Mutating a nanobody against a MerR family transcriptional regulator

The target is a MerR family transcriptional regulator from the Terrabacteria group, possibly one domain of it: MRIGELSERTGASVRALRYYEEQGLLRPSRTPSGQRVYTADAVARVGLLRRLYAAGLSSQVIARVMPCVDTPSTSVTGRTLEVMHGEHDRLSEQIEQLLATRDQLTLLIEAASTHHAAELAASAA

The starting nanobody, numbered sequentially along its chain, is: QVQLQESGGGLVQAGGSLRLSCAASGNTYSIYAMGWYRQAPGKEREFVAAINFRGSTSYADSVKGRFTISRDNAKNTVYLQMNSLKPEDTAVYYCASILSGYWGQGTQVTVSS

Backbone model:
């Protein structure tokens, strides 16, 4: 199938599919004229890639975990789990930072609201 | 999203054979690699076999030469042919998508001596 059909079947944009190729995550064959051709396994592979990206994994992390499905083995699975635990910790740290940022904004909103109320009272006089 | 349904479990005498099936339904786009796992009472779940969309396979040492994993991509179905069964193979067998996080409900395999 061509890249347009792959895009339609997976819901990934053509731009996303080319990005996956650039990152070494998707490898098409070429016609003699140089056009990309994909086999049926590419549909399932793109579906998996989209699920991994939706979980917040970067292309670099995805490249480190994909051997688990490309060449299944117990040793590869162990390394994959270690990588995924590291990414989970990283996301947890980011969530904590975002919560702290939100709490700071709450304090600023409270201060602005107090000032606004004082301004309104002064002008009603 | 994706439902995995195992079938083919049951009671069999040692030395016998069973064939398990795992049918995937729903949005199956994310199912590139599938595996079979098993859990005996009081034990942790253990890896049995895996297969990817291109047919590359891997097996636990305890089942090599006795079990064969295969798949029919047109039917979104994965099979586990279990030959020369031993009482130690008694467990609930689960199919799962590798990295995608989908699991079946399990099917009981009981091997009597």
């Amino acid at each position: 199938m061509r890249i347009g059909e792959l895009s339609e079947r997976t819901g990934a944009s053509v731009r996303a599919l080319r990005y996956y190729e650039e990152q070494g995550l998707l490898r098409p064959s070429r016609t003699p004229s140089g056009q990309r051709v994909y086999t049926a396994d590419a549909v399932a592979r793109v579906g998996l890639l989209r699920r991994l990206y939706a979980a917040g994994l970067s292309s670099q992390v995805i490249a480190r975990v994909m051997p688990c499905v490309d060449t299944p083995s117990t040793s590869v699975t162990g390394r994959t789990l270690e990588v995924m635990h590291g990414e989970h910790d990283r996301l947890s740290e980011q969530i904590e930072q975002l919560l702290a940022t939100r709490d700071q904004l709450t304090l600023l909103i409270e201060a602005a609201s107090t000032h606004h109320a004082a301004e309104l009272a002064a002008s009603a006089a | 999203q994706v439902q995995l349904q195992e079938s083919g479990g049951g009671l069999v005498q040692a030395g016998g054979s069973l064939r398990l099936s795992c049918a995937a339904s729903g949005n199956t786009y994310s199912i590139y690699a599938m595996g079979w796992y098993r859990q005996a009472p009081g034990k942790e779940r253990e890896f049995v076999a895996a297969i990817n969309f291109r047919g590359s396979t891997s097996y636990a040492d305890s089942v090599k030469g006795r079990f064969t994993i295969s798949r029919d991509n047109a039917k979104n179905t994965v099979y586990l042919q279990m030959n020369s069964l031993k009482p130690e193979d008694t467990a609930v067998y689960y199919c799962a998508s590798i990295l995608s996080g989908y699991w079946g409900q399990g099917t009981q395999v009981t091997v009597s001596s």

All structures and effects on binding described here are computed predictions, not measurements.

The first round makes Ser30→Phe + Phe53→Leu in the nanobody, and predicted affinity rises. In CDR1, Ser30 touches only the target's Gly47, whereas Phe30 also reaches Arg51. A helical glycine leaves room for a ring, which may explain the fit. In CDR2, Leu53 keeps the contact with the target's Asp41 but gives up Ala40 and Ala44, and the binder's Tyr32 loses the target's Leu48. Neither mutation can be credited alone. The pair becomes the template, the best design so far and the base for further mutations.

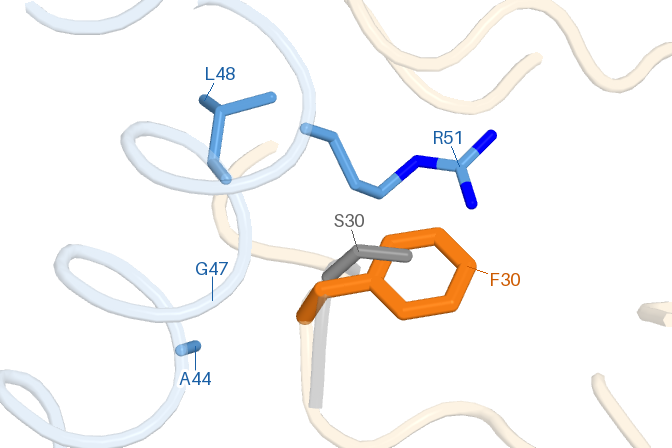
Ser30→Phe beside the target's Gly47 and Arg51, with the old side chain gray, the new one orange and target residues blue. The close-ups each come from a single predicted structure, whose polar contacts are dashed; the description keeps to bonds found in a majority of the models.

Tyr29→Ser + Ser58→Gly comes next and ranks higher than the template. Tyr29 in CDR1 lies against the target's Gly47, while serine only grazes Val43 and Ala44. In CDR2, glycine gives up the hydrogen bond from Ser58 to the backbone of the target's Pro72, and the binder's Leu99 also loses the target's Cys68. These losses do not explain the gain, though smaller residues might let the loops settle more easily. Both mutations are carried forward.

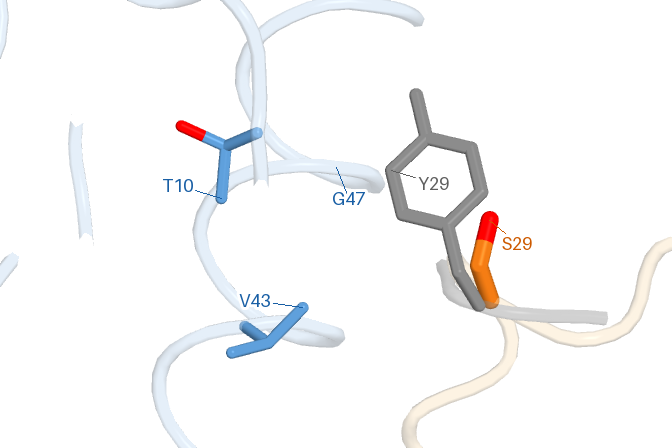
Tyr29→Ser near the target's Val43 and Gly47.

With Gly58→Gln + Leu99→Asp, predicted affinity falls sharply. The template's Leu99, in CDR3, sits among the target's Leu48, Val65, Met66 and Val69, a hydrophobic patch where a carboxylate would shed water without finding a partner. Glutamine also adds bulk near the target's Pro72. The variant cannot be placed reliably, so both explanations are inferences, and the template stands.

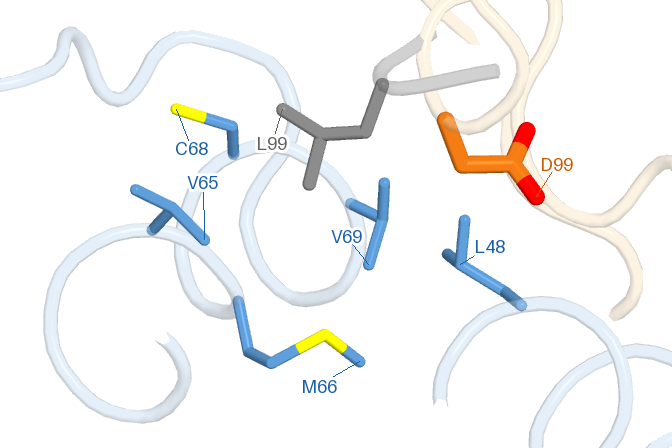
Leu99→Asp overlaid on the template's pose, among the target's Leu48, Val65, Met66 and Val69.

Phe30→Tyr + Tyr32→Glu is computed to be strongly unfavorable. Tyr32 in CDR1 spans the target's Asp41, Ala44, Arg45 and Val69. Glutamate might pair with Arg45, but it removes the ring and brings a negative charge toward Asp41. That seems more disruptive than an added hydroxyl at position 30, although no dependable complex is obtained to check this.

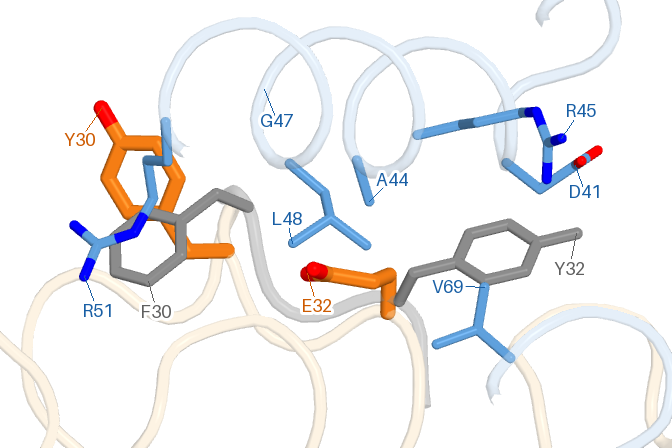
Phe30→Tyr + Tyr32→Glu overlaid on the template's pose, with the target's Asp41, Arg45, Gly47 and Arg51.

The following round, Tyr32→Val + Ala50→Met, ranks far lower. Valine keeps the target's Ala44, Arg45 and Val69 and adds Leu48, but no longer reaches Asp41. Met50 in CDR2 presses on the target's Pro72, which alanine only brushes. Meanwhile the binder's Arg54 loses its packing against Asp41, and its Ile98 loses the target's Cys68. The shorter residue, the longer one or both may be unsettling their neighbors, and neither is kept.

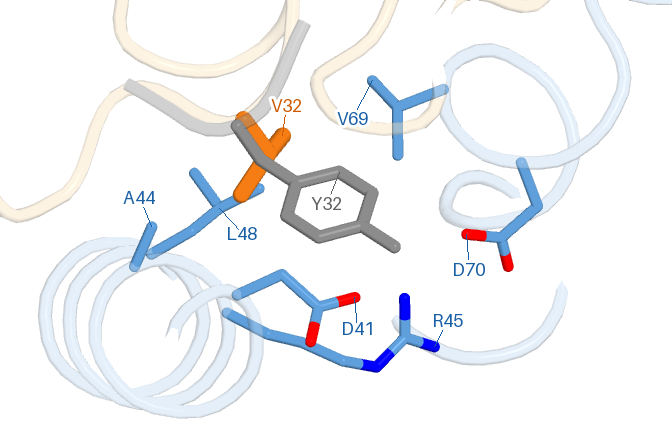
Tyr32→Val with the target's Asp41, Ala44, Arg45, Leu48 and Val69.

Predicted affinity decreases steeply with Tyr32→Glu + Asn52→Phe. In the template, Asn52 of CDR2 hydrogen bonds to the backbone of the target's Val69 and Asp70, which a phenylalanine side chain cannot do. The pair thus removes a polar anchor along with the ring at position 32. Either loss could account for the uncertain placement of this variant.

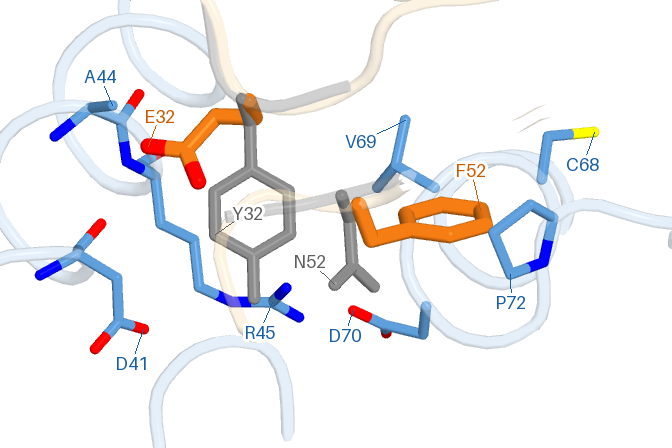
Tyr32→Glu + Asn52→Phe overlaid on the template's pose, near the target's Asp41, Arg45, Val69 and Asp70.

Arg54→Asp + Leu99→Phe ranks far below the template. Arg54 in CDR2 forms a salt bridge with the target's Asp41, so aspartate would turn attraction into repulsion. Phe99 stays hydrophobic but may be too broad for the space that leucine fills. No trustworthy structure emerges, and the two effects cannot be separated.

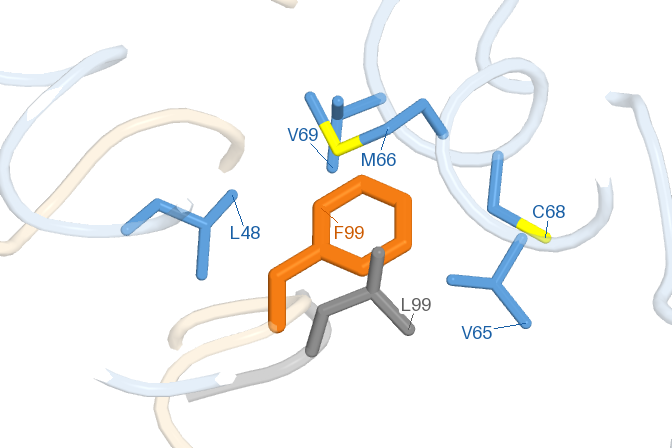
Leu99→Phe overlaid on the template's pose, against the target's Leu48, Val65, Met66 and Val69.

For Gly58→Ser + Leu99→Ile, the computed effect is strongly unfavorable, and the binding mode is unresolved. Serine is the original residue at position 58 and was accommodated beside the target's Pro72 in earlier designs, so suspicion falls more on Ile99. Isoleucine matches leucine in size but branches closer to the backbone, which suggests that the target's hydrophobic patch is sensitive to shape.

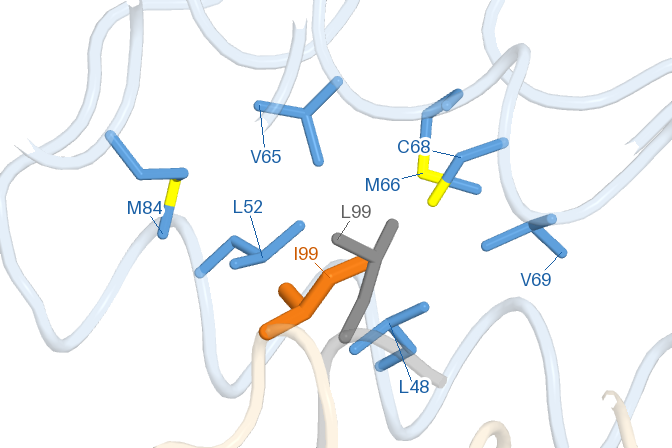
Leu99→Ile among the target's Leu48, Val65, Met66, Val69 and Met84.

Combining Ser29→Tyr + Tyr32→Glu makes predicted affinity fall a long way. The nanobody has no well-defined position on the target. Tyr29 merely restores a residue that earlier complexes tolerated, so the likelier cause is the loss of the Tyr32 ring from the target's Ala44 and Arg45. Glutamate at position 32 has now fared badly with three different partners.

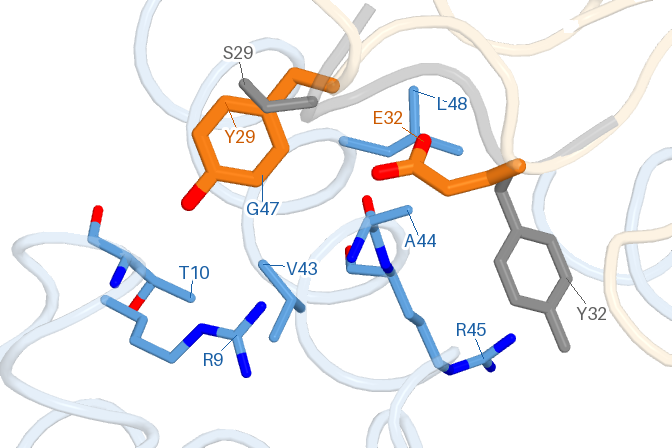
Ser29→Tyr + Tyr32→Glu overlaid on the template's pose, near the target's Val43, Ala44, Arg45 and Gly47.

Two adjacent CDR3 mutations, Ile98→Thr + Leu99→Ile, rank much lower. The template's Ile98 covers the target's Cys68 and Val69, next to the patch held by Leu99. Threonine is smaller and more polar, so the pair plausibly reduces and reshapes one continuous hydrophobic contact. The modelled complex is too uncertain to show this directly.

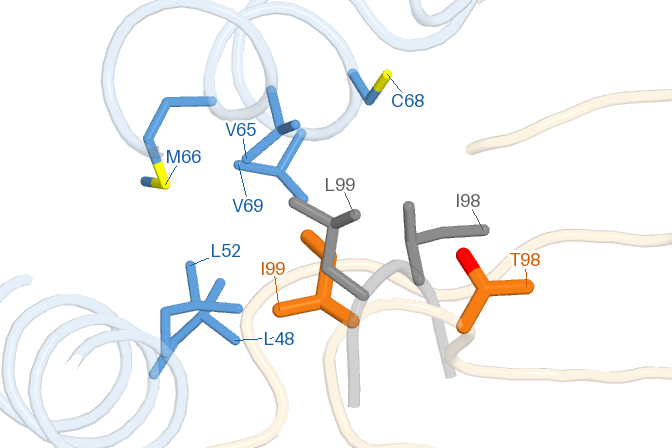
Ile98→Thr + Leu99→Ile overlaid on the template's pose, with the target's Leu48, Val65, Cys68 and Val69.

Gly58→Asp + Leu99→Asp brings a large decrease in predicted affinity. Where leucine meets the target's Val65 and Val69, there would again be a charge on a nonpolar surface, and a second carboxylate replaces glycine near Pro72. No credible arrangement is found, as with the earlier Asp99 variant, though position 58 changes in both.

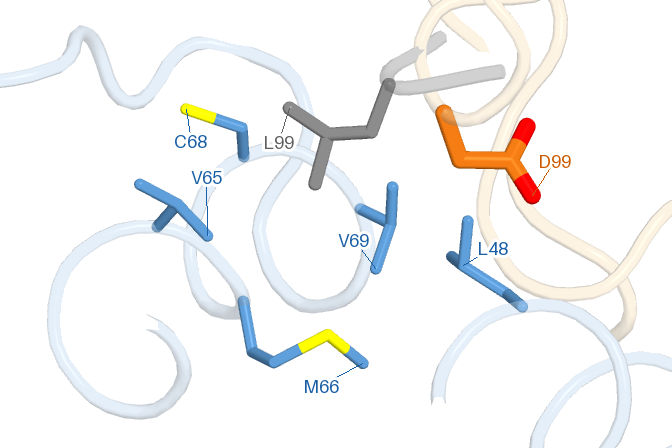
Leu99→Asp overlaid on the template's pose, facing the target's Leu48, Val65, Met66 and Val69.

The round with Ser29→Met + Gly58→Thr is computed to be highly unfavorable. Met29, like serine, hardly meets the target. Thr58 hydrogen bonds to the backbone of the target's Pro72 and rests on Pro72 and Ser73. Elsewhere, the binder's Phe30 loses Arg51, its Tyr32 loses Asp41, and its Leu99 exchanges Met66 for Cys68. A local gain may therefore come at the cost of shifting more central contacts.

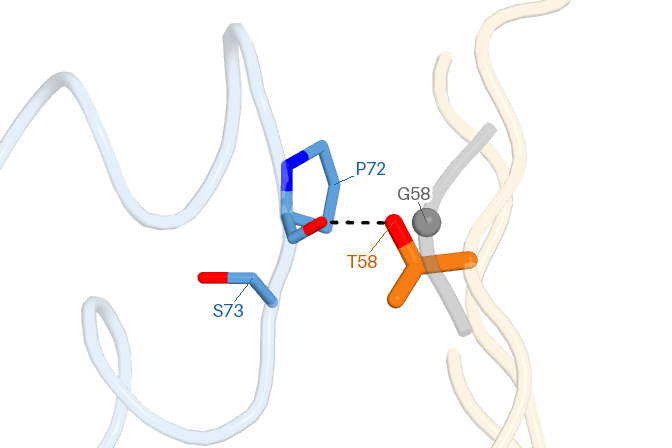
Gly58→Thr beside the target's Pro72 and Ser73.

After Phe30→Leu + Gly58→Lys, predicted affinity falls heavily. Leucine lacks the flat face that Phe30 lays on the target's Gly47 and Arg51, and lysine puts a long charged chain where glycine just skims Pro72 and Ser73. With no reliable model of the complex, either may be responsible. The template is still the design from round two.

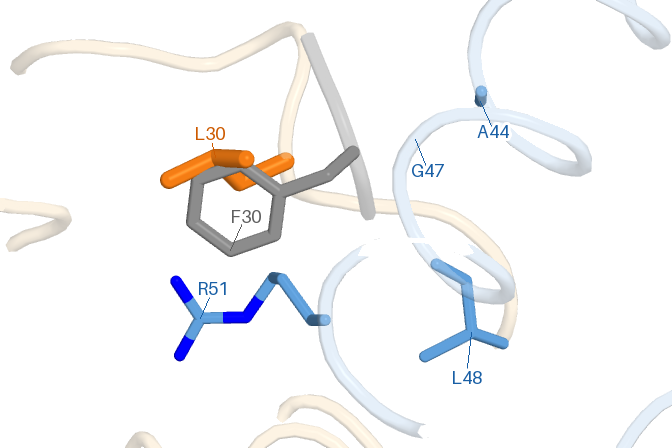
Phe30→Leu overlaid on the template's pose, by the target's Gly47 and Arg51.

With Ser56→Asn + Thr57→Tyr in CDR2, predicted affinity increases. Both positions are peripheral before and after: Asn56 only brushes the target's Asp70, and Tyr57 its Pro72. The new contacts come from the binder's framework, where Tyr37 meets the target's Thr77 and Phe47 meets Pro72 and Thr74. The binder's Asn52 loses its hydrogen bond to Asp70 but keeps the one to Val69. The benefit may be indirect, through a small repositioning of the nanobody. This pair becomes the new template.

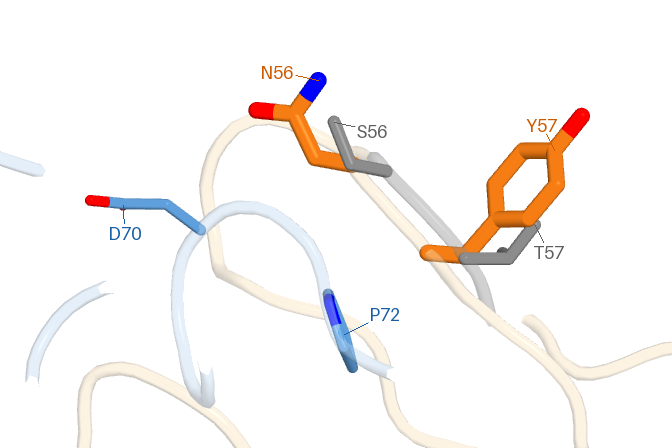
Ser56→Asn + Thr57→Tyr near the target's Asp70 and Pro72.

Against this template, Tyr32→Gly + Tyr102→Phe ranks far lower. Tyr102 in CDR3 makes only slight contact with the target's Arg51, so its hydroxyl seems a modest loss. Glycine, however, removes the whole side chain that covers the target's Asp41, Ala44, Arg45 and Val69. That is the more probable reason why the variant finds no convincing placement.

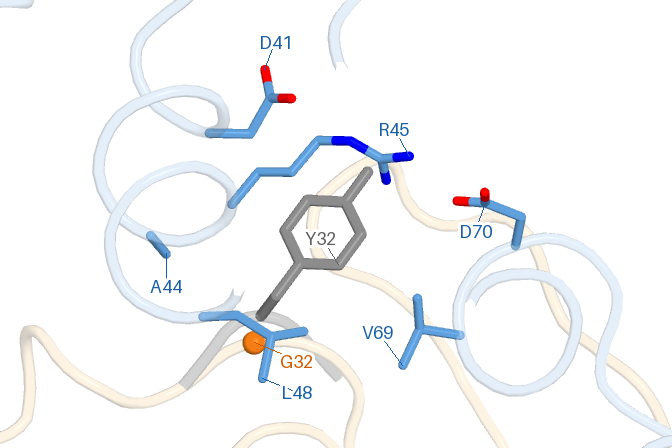
Tyr32→Gly overlaid on the template's pose, with the target's Asp41, Ala44, Arg45 and Val69.

Ile31→Phe + Ser100→Arg is computed to be very unfavorable. Ser100 in CDR3 hydrogen bonds through its backbone to the target's Arg51. Arginine could keep that bond in principle, but it would bring like charges together. Phe31 enlarges a CDR1 residue that scarcely reaches the target's Ala44. The structure is too uncertain to distinguish repulsion from crowding, and the template is retained.

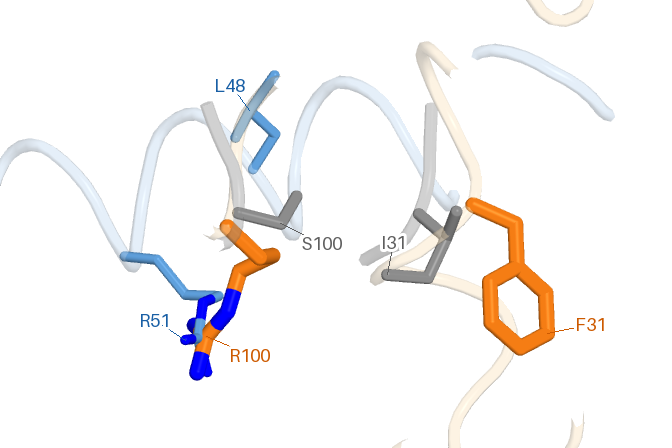
Ile31→Phe + Ser100→Arg overlaid on the template's pose, near the target's Leu48 and Arg51.

The best design is therefore that of round fourteen, carrying Tyr29→Ser + Ser30→Phe + Phe53→Leu + Ser56→Asn + Thr57→Tyr + Ser58→Gly. It ranks far higher than the starting nanobody, and its interface is predicted with confidence.

Its sequence is: QVQLQESGGGLVQAGGSLRLSCAASGNTSFIYAMGWYRQAPGKEREFVAAINLRGNYGYADSVKGRFTISRDNAKNTVYLQMNSLKPEDTAVYYCASILSGYWGQGTQVTVSS

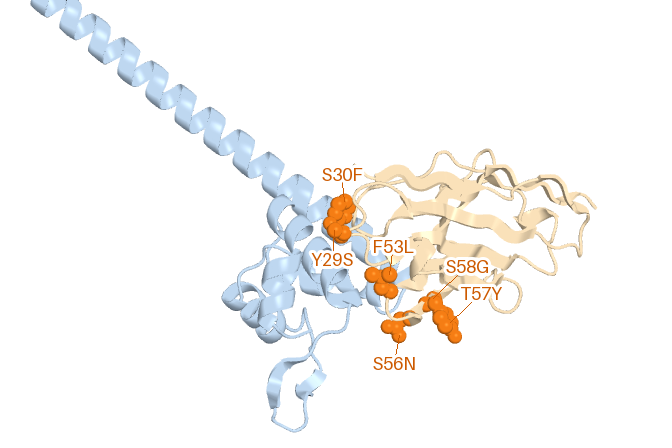
The final complex, with the target pale blue, the binder pale orange and the side chains that differ from the start as orange spheres.

The predictions favor a binder that covers the target's helical surface around Val69 with well-fitted hydrophobic side chains. Leucine at binder position 99 meets Leu48, Val65, Met66, Cys68 and Val69, supported by isoleucine at 98. Tyrosine at 32 bridges Val69 and the helix bearing Asp41, Ala44 and Arg45, while phenylalanine at 30 covers Gly47 and Arg51. Around this core, the binder's Arg54 pairs with Asp41, its Asn52 bonds to the Val69 backbone, and its Ser100 backbone bonds to Arg51. Framework aromatics at 37 and 47 extend the contact over the target's Pro72 to Thr77, and small residues are preferred at binder positions 29 and 58.

The same predictions argue against charge or altered shape at binder position 99, loss of the ring at 32, bulk at 58, and like charges facing the target's Asp41 or Arg51. Because every mutation is tested in a pair, these preferences are inferred, and they are best supported at positions 32, 58 and 99, where several different replacements all accompany large falls in predicted affinity.